# Mutations in a minibinder against a polyhydroxyalkanoic acid system family protein

The target is a polyhydroxyalkanoic acid system family protein from Candidatus Accumulibacter.

Target sequence: MSDIIIRRQHGKSLAEARASAEHMASELNEEFDLSYHWDGDVMRFKRPGVAGDLSVDDQQVALNIRLGFLLFALKPTIEREIHRFFDENFPS

Starting binder sequence: DRRRRRRRKIRRLRRKVPEYLGRLRDTIYDWVRRIFRRIRKRRRDDDDDDDDDDDDIEELVEDIVEMVLDVIRFLLYIMAYIRYMLEDPDDD

The predicted pose of the binder on its target:
Amino acid sequence: MSDIIIRRQHGKSLAEARASAEHMASELNEEFDLSYHWDGDVMRFKRPGVAGDLSVDDQQVALNIRLGFLLFALKPTIEREIHRFFDENFPS
Amino acid sequence: DRRRRRRRKIRRLRRKVPEYLGRLRDTIYDWVRRIFRRIRKRRRDDDDDDDDDDDDIEELVEDIVEMVLDVIRFLLYIMAYIRYMLEDPDDD
């Protein structure tokens, strides 16, 4: 069951979106000990405390994140603080 | 140009995230301690371990807080990357 779901249009070709996702994954692997692999056009990833997948097609990406059970009690706080951070620093 | 604006947004993110996590630390610490205390009370048959080592408990709590903050940092980064590196509209 996904705890956080994000869908965004990317405005790229599938090949470009796929390459951008791979670049992102490699940076996250270096910084956050993230492991990942591709299953077709779905990237599956995990790190301590978090697992998920990123689906890529020719129009959008869909991110699904699952939090570890230890974080379950903190999920509402995590979601609120993420919202607050982006609202304060990166208004759309 | 868009690539220059994107680099500025990522640089702002990298500056703002540590400041935000620093302010959030006490909140997360309180949440972790409340969860830990709730688990102990749920056992009912209080072991009556006199406070045989609050330092060990505090070290465990601090380790968990660091893990939670790192998960939040990861979530902020991956969401920003999706927003700015994968979501960019076609530029002129």
């Amino acid at each position: 069951m996904s705890d956080i779901i994000i869908r965004r249009q990317h405005g790229k070709s599938l090949a470009e979106a796929r390459a951008s996702a791979e670049h992102m994954a490699s940076e996250l692997n270096e910084e956050f000990d993230l492991s990942y692999h591709w299953d077709g056009d779905v990237m599956r990833f995990k790190r301590p405390g978090v697992a998920g997948d990123l689906s890529v097609d020719d129009q959008q990406v869909a991110l699904n994140i699952r939090l570890g059970f230890l974080l379950f009690a903190l999920k509402p706080t995590i979601e609120r603080e993420i919202h607050r951070f982006f609202d304060e620093n990166f208004p759309s | 140009d868009r690539r220059r604006r994107r680099r500025r947004k990522i640089r702002r993110l990298r500056r703002k995230v540590p400041e935000y996590l620093g302010r959030l630390r006490d909140t997360i610490y309180d949440w972790v301690r409340r969860i830990f205390r709730r688990i102990r009370k749920r056992r009912r048959d209080d072991d009556d371990d006199d406070d045989d080592d609050d330092d060990d408990i505090e070290e465990l709590v601090e380790d968990i807080v660091e893990m939670v903050l790192d998960v939040i940092r990861f979530l902020l980064y991956i969401m920003a990357y999706i927003r700015y590196m994968l979501e960019d509209p076609d530029d002129d």

All structures here are computer models, and their binding effects are predicted rather than measured.

## Contacts with the target's helices and strands

The first candidate carries R14K and V17A, and its predicted binding is stronger than that of the starting binder. Both positions lie in binder helix 1. R14 forms a salt bridge with target E31, whereas K14 only grazes target E27. The smaller A17 still rests against target F85, as the valine does. These contacts do not explain the gain, though they suggest that this salt bridge is dispensable. Both mutations enter the parent sequence.

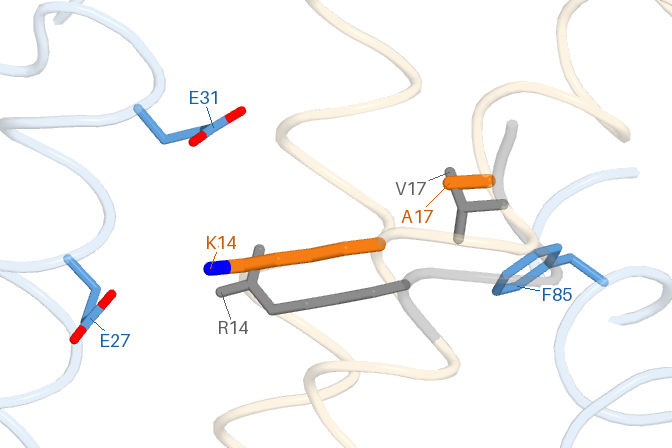
V17A and R14K near target E27, E31 and F85, with old side chains in gray, new ones in orange and target residues in blue. Each close-up shows one of several predicted models, with close polar atoms joined by dashes; a bond that most other predictions lack is treated as absent in the text.

With R73Y and Y81N in binder helix 2, computed binding goes down. Y73 keeps the arginine's contact with target F32 but cannot form its salt bridge to E31, which pairs with binder K14 instead. N81 still meets target M24 but, being shorter than tyrosine, no longer reaches E27. Either loss could matter, and the parent sequence is retained.

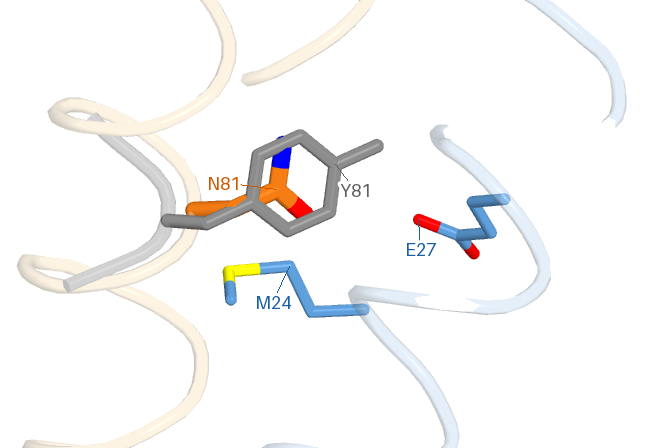
Y81N with target M24 and E27.

Predicted affinity falls for the candidate combining R23N and I82Y. In helix 1, N23 gives up a salt bridge with target E88. In helix 2, where binder I82 touches target L63, the tyrosine extends to I6, R8, L54 and V61 as well, and hydrogen bonds to the target backbone. The lost charge pair may outweigh these additions, or the ring may be too bulky for the site. Neither mutation is kept.

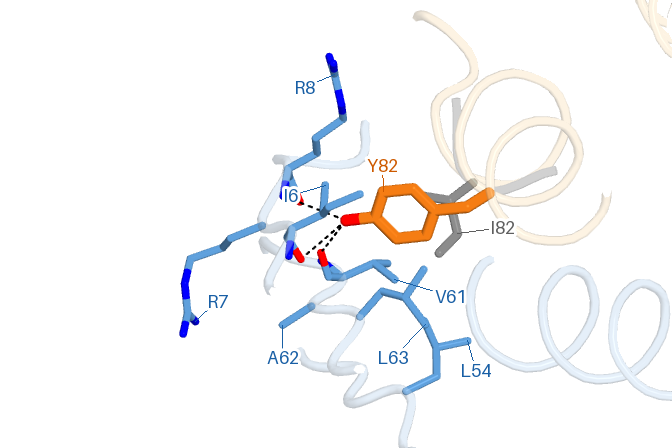
I82Y among target I6, R7, R8, L54, V61, A62 and L63.

## The target surfaces around F85 and R47

Y20F together with V71S makes the modelled interaction stronger. In helix 1, F20 still lies against target E81 and F85, although it lacks the hydroxyl that hydrogen bonds to E81. In helix 2, S71 trades the valine's contact with target V50 for hydrogen bonds to R47 and the backbone of P48, while staying beside target L71. A small polar residue plausibly suits this strand and loop, but the two effects cannot be separated. This candidate becomes the parent sequence.

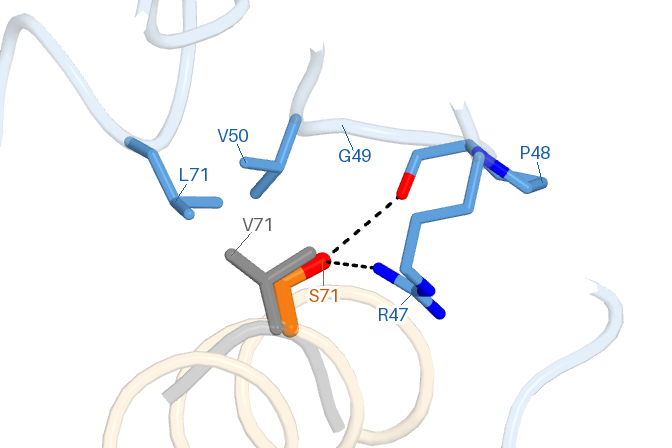
V71S beside target R47, P48, G49, V50 and L71.

The next candidate, K16W with R83F, has far weaker predicted binding and is set aside. Binder K16 spans target F85 and N89, while the tryptophan touches only F85. Binder R83 lies against target F86, close to the like charge of R8. Phenylalanine removes that potential repulsion, but it also leaves F86 and merely brushes R8. Long, flexible side chains may follow this surface better than rigid rings do.

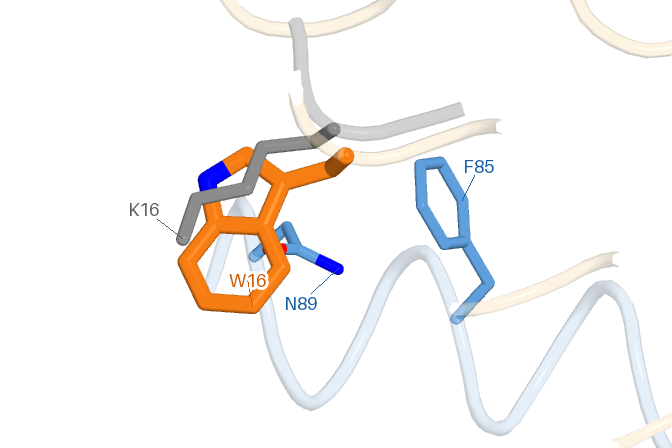
K16W with target F85 and N89.

When L13I is paired with F74Q, predicted affinity falls. In helix 1, I13 keeps target F85 and adds F90. The larger contact change is in helix 2, where F74 fills a mostly hydrophobic pocket lined by target L28, F32, L34, F45, R47 and V50. Glutamine retains only F32 and R47, and its new hydrogen bond to R47 probably cannot repay the lost burial. The parent sequence stands.

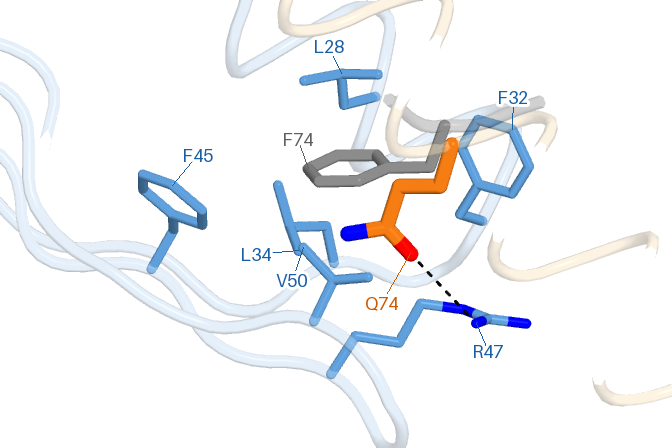
F74Q in the pocket formed by target L28, F32, L34, F45, R47 and V50.

## The end of binder helix 2 and the flanking contacts

Computed binding goes down with L13F and L86P, so neither is adopted. F13 meets target F85 just as the leucine does. Near the end of helix 2, binder L86 sits against target S20 and V61, whereas proline hardly reaches S20 and loses V61. Proline also lacks the amide hydrogen used in helical hydrogen bonding, so it may distort the last turn. Consistent with this, nearby binder I82 and M85 lose contact with target L63 and H23, respectively.

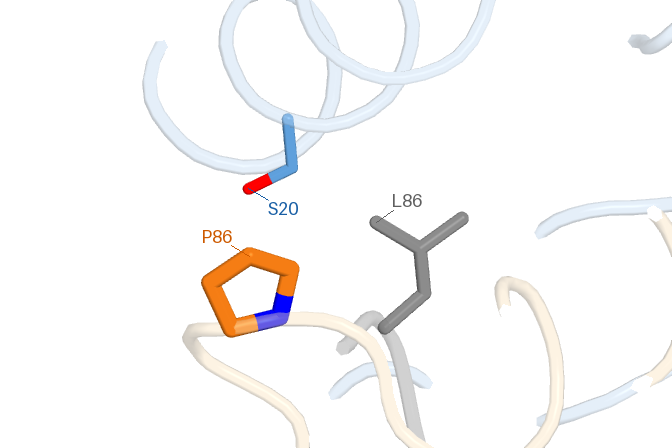
L86P near target S20, with the old binder laid onto the new pose.

Combining R73I with L86P makes the modelled interaction much weaker. I73 stays against target F32 but forfeits the salt bridge to E31, and P86 has no consistent target contact. The binder shifts, with its K9 and R12 leaving target F90 and R12 losing its hydrogen bond to the N89 backbone. Removing anchors at separate points along helix 2 may be what unsettles the pose. The parent sequence is unchanged.

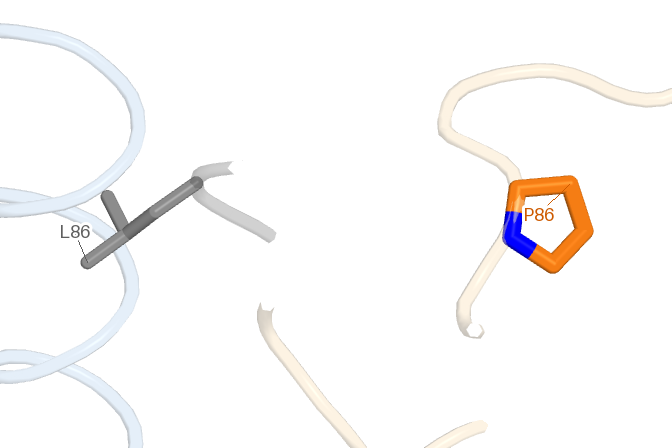
L86P with the old binder laid onto the new pose and no target residue close enough to be drawn.

F20M and D70L leave predicted affinity about the same. M20 preserves the ring's contacts with target E81 and F85 and also reaches target I82. In helix 2, L70 replaces the aspartate's salt bridge to target R47 with nonpolar contacts to R47 and F32. Both sites may tolerate different chemistry, or a gain at one may cancel a loss at the other. The pair is not carried forward.

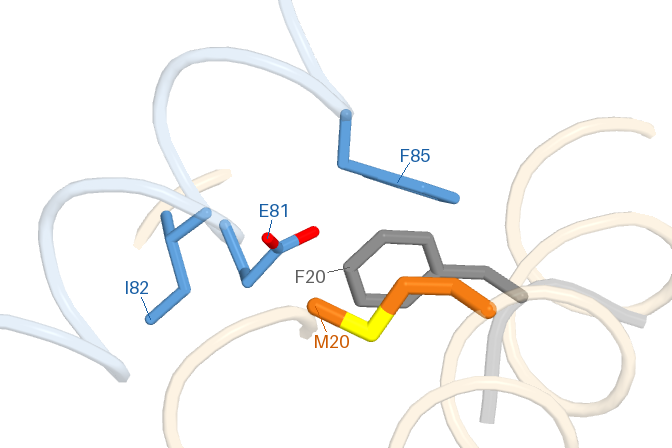
F20M against target E81, I82 and F85.

Predicted binding is weaker for S71L with E87Q, and the parent sequence stays. Leucine at binder position 71 adds contacts with target V50 and L67 but cannot make the serine's hydrogen bonds to R47 and P48. In the loop after helix 2, Q87 remains against target R8 without the glutamate's salt bridge. The added hydrophobic contact apparently does not cover these polar losses.

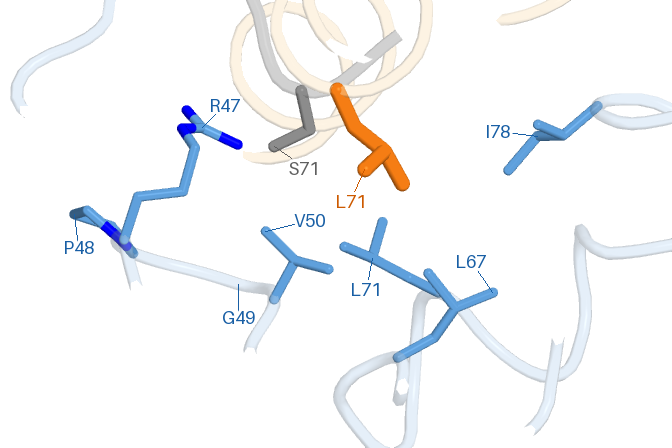
S71L among target R47, P48, G49, V50, L67, L71 and I78.

For K9R with L86I, computed binding is essentially level, and neither mutation is taken up. In helix 1, R9 keeps the lysine's charge and its contact with target F90. I86 retains target V61 but exchanges S20 for R8 and H10, while neighbouring binder E87 stops resting against R8. The exchange of similar side chains seems to rearrange contacts without a net benefit.

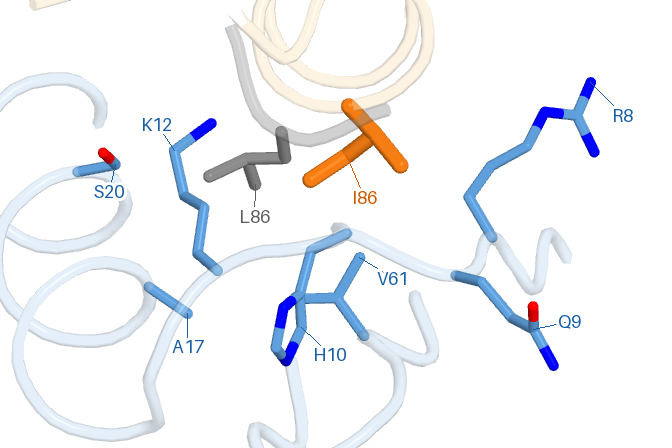
L86I near target R8, Q9, H10, K12, A17, S20 and V61.

The modelled interaction gets weaker with K9F and V68W. F9 touches target F90, as the lysine does, but removes a positive charge. In helix 2, the much larger W68 contacts target L70 and L74 in place of the valine's partner, target L71. The contacts give no clear cause, though large rings may fit poorly at these peripheral sites. Both mutations are dropped.

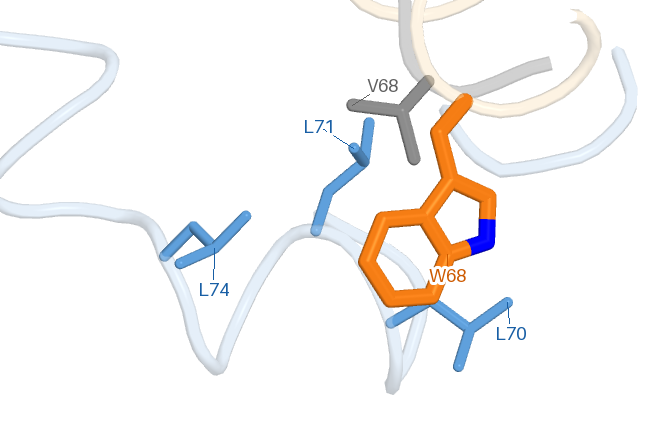
V68W beside target L70, L71 and L74.

Predicted affinity rises when L86I is joined by E87L. Here I86 nestles against target S20, A21, M24 and V61, and its backbone hydrogen bonds to K12. L87 gives up the salt bridge to target R8 but lies along R8 and H10, whose side chains offer nonpolar surface. Because L86I brings no gain alongside K9R, the benefit may depend on L87 or on the two neighbours settling together. Both join the parent sequence.

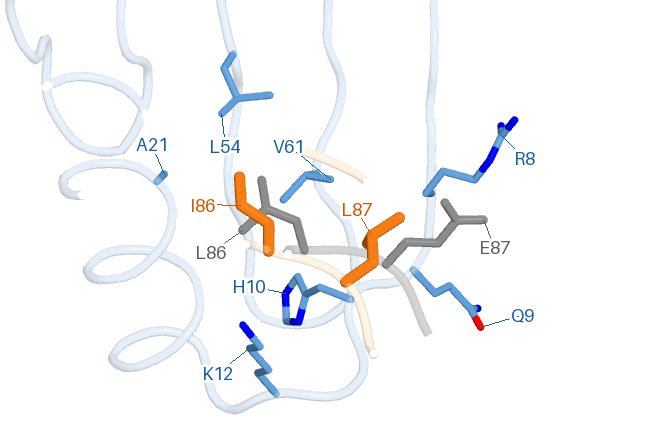
L86I and E87L with target R8, Q9, H10, K12, A21, L54 and V61.

## The hydrophobic face of helix 2 and its borders

With M67F and I72M, both in helix 2, the modelled interaction hardly changes. Binder M67 only skims target L70 and L71, whereas F67 lies against them and against P48 and G49. M72 keeps the isoleucine's contact with target I78. Binder S71 meanwhile loses its hydrogen bond to the P48 backbone, which may offset the ring's added packing. The parent sequence is retained.

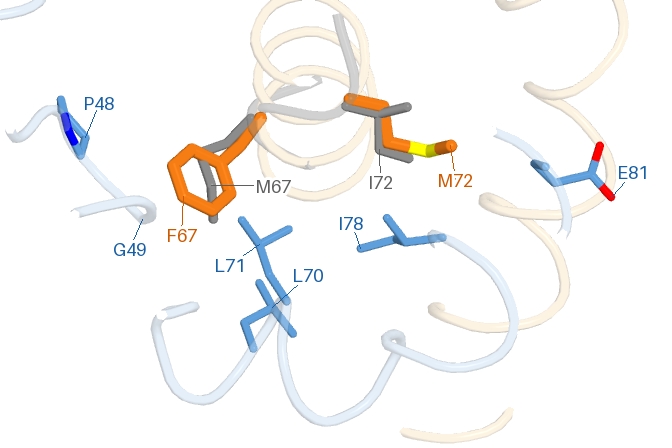
M67F and I72M near target P48, G49, L70, L71, I78 and E81.

L13I and Y81N together give weaker predicted binding and are not kept. I13 again adds target F90 to its contact with F85. N81 touches target M24 but loses the tyrosine's packing against E27 and its hydrogen bond to that residue. Both candidates containing Y81N lose this contact and fare worse, which suggests that the tyrosine's reach matters, although neither isolates it.

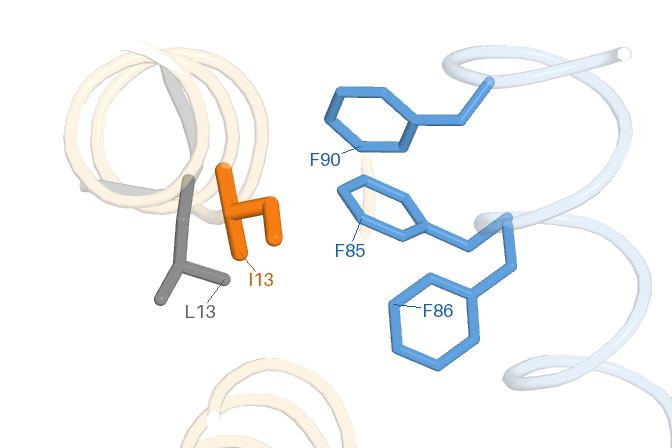
L13I beside target F85, F86 and F90.

Computed binding goes down sharply for M79L with A80I, leaving the parent sequence in place. Binder M79 stretches from target I82 and F86 to the strand residues I4 and I6, but the shorter, branched leucine reaches only I82 and F86. I80 has the same partner as alanine, target F86, with considerably more bulk. Lost depth at position 79 and crowding at 80 are both plausible causes.

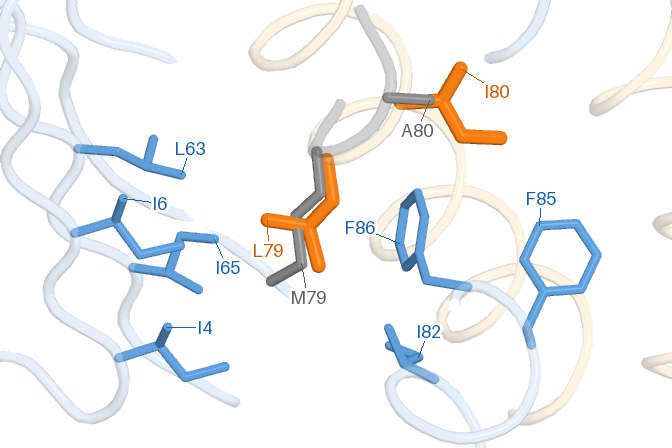
M79L and A80I with target I4, I6, L63, I65, I82, F85 and F86.

In the candidate carrying K9R and L76F, predicted affinity falls. R9 now makes only a glancing contact with target F90. F76 meets the same target residues as the leucine, I82 and F85, and binder Y81 loses its hydrogen bond to target E27. Since K9R appears earlier in a neutral pair, the larger ring is the likelier cause, perhaps by disturbing the seating of helix 2. Neither mutation is adopted.

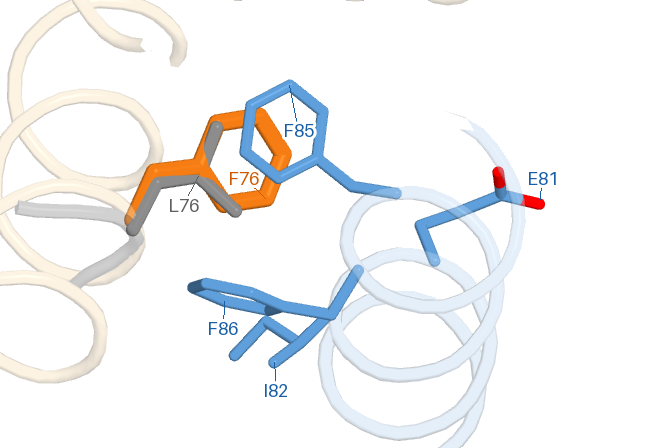
L76F against target E81, I82, F85 and F86.

The pair K9F and S71N weakens the modelled interaction and is not carried forward. F9 stays against target F90. N71 preserves the serine's hydrogen bonds to target R47 and P48 and adds contact with V50, so the local contacts do not account for the decline. Farther away, binder Y77 leaves target L28, and binder M85 loses a backbone hydrogen bond to target K12. K9F features in both weaker candidates that test it, but is never examined alone.

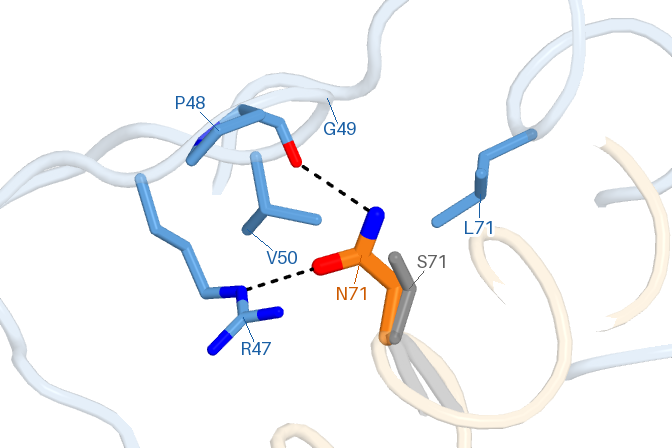
S71N with target R47, P48, G49, V50 and L71.

## The complete interface

The best design carries R14K, V17A, Y20F, V71S, L86I and E87L. Its predicted binding is far stronger than that of the starting binder, and its interface is modelled with confidence.

Final binder sequence: DRRRRRRRKIRRLKRKAPEFLGRLRDTIYDWVRRIFRRIRKRRRDDDDDDDDDDDDIEELVEDIVEMVLDSIRFLLYIMAYIRYMILDPDDD

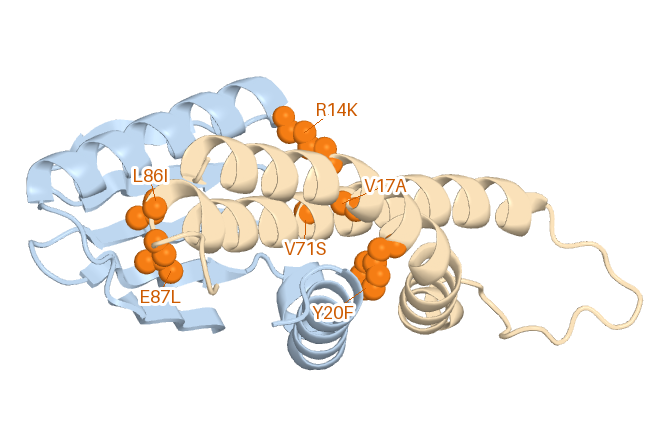
The whole final complex, with the target in pale blue, the binder in pale orange and side chains that differ from the start as orange spheres.

Because the mutations come in pairs, preferences at single positions remain inferences. The predictions favor a closely fitted hydrophobic face on binder helix 2: an aromatic ring at 74 in the pocket around target F32 and F45, leucine at 76, a long methionine at 79 reaching target I4 and I6, and a small residue at 80. Binder L75, I78 and I82 complete this core. At the helix end, they favor nonpolar I86 and L87 together, covering target V61, R8 and H10.

Around the core, the predictions favor serine at 71 for target R47 and P48, arginine at 73 for E31, and tyrosine at 81 for E27. On binder helix 1, they favor L13, K16, A17 and F20 against target F85, with K9 beside F90 and R23 paired with E88. They disfavor proline at 86, a polar residue at 74, shorter side chains at 79 or 81, and aromatic replacements at 9, 16, 68, 76, 82 or 83, even where a new ring touches more of the target.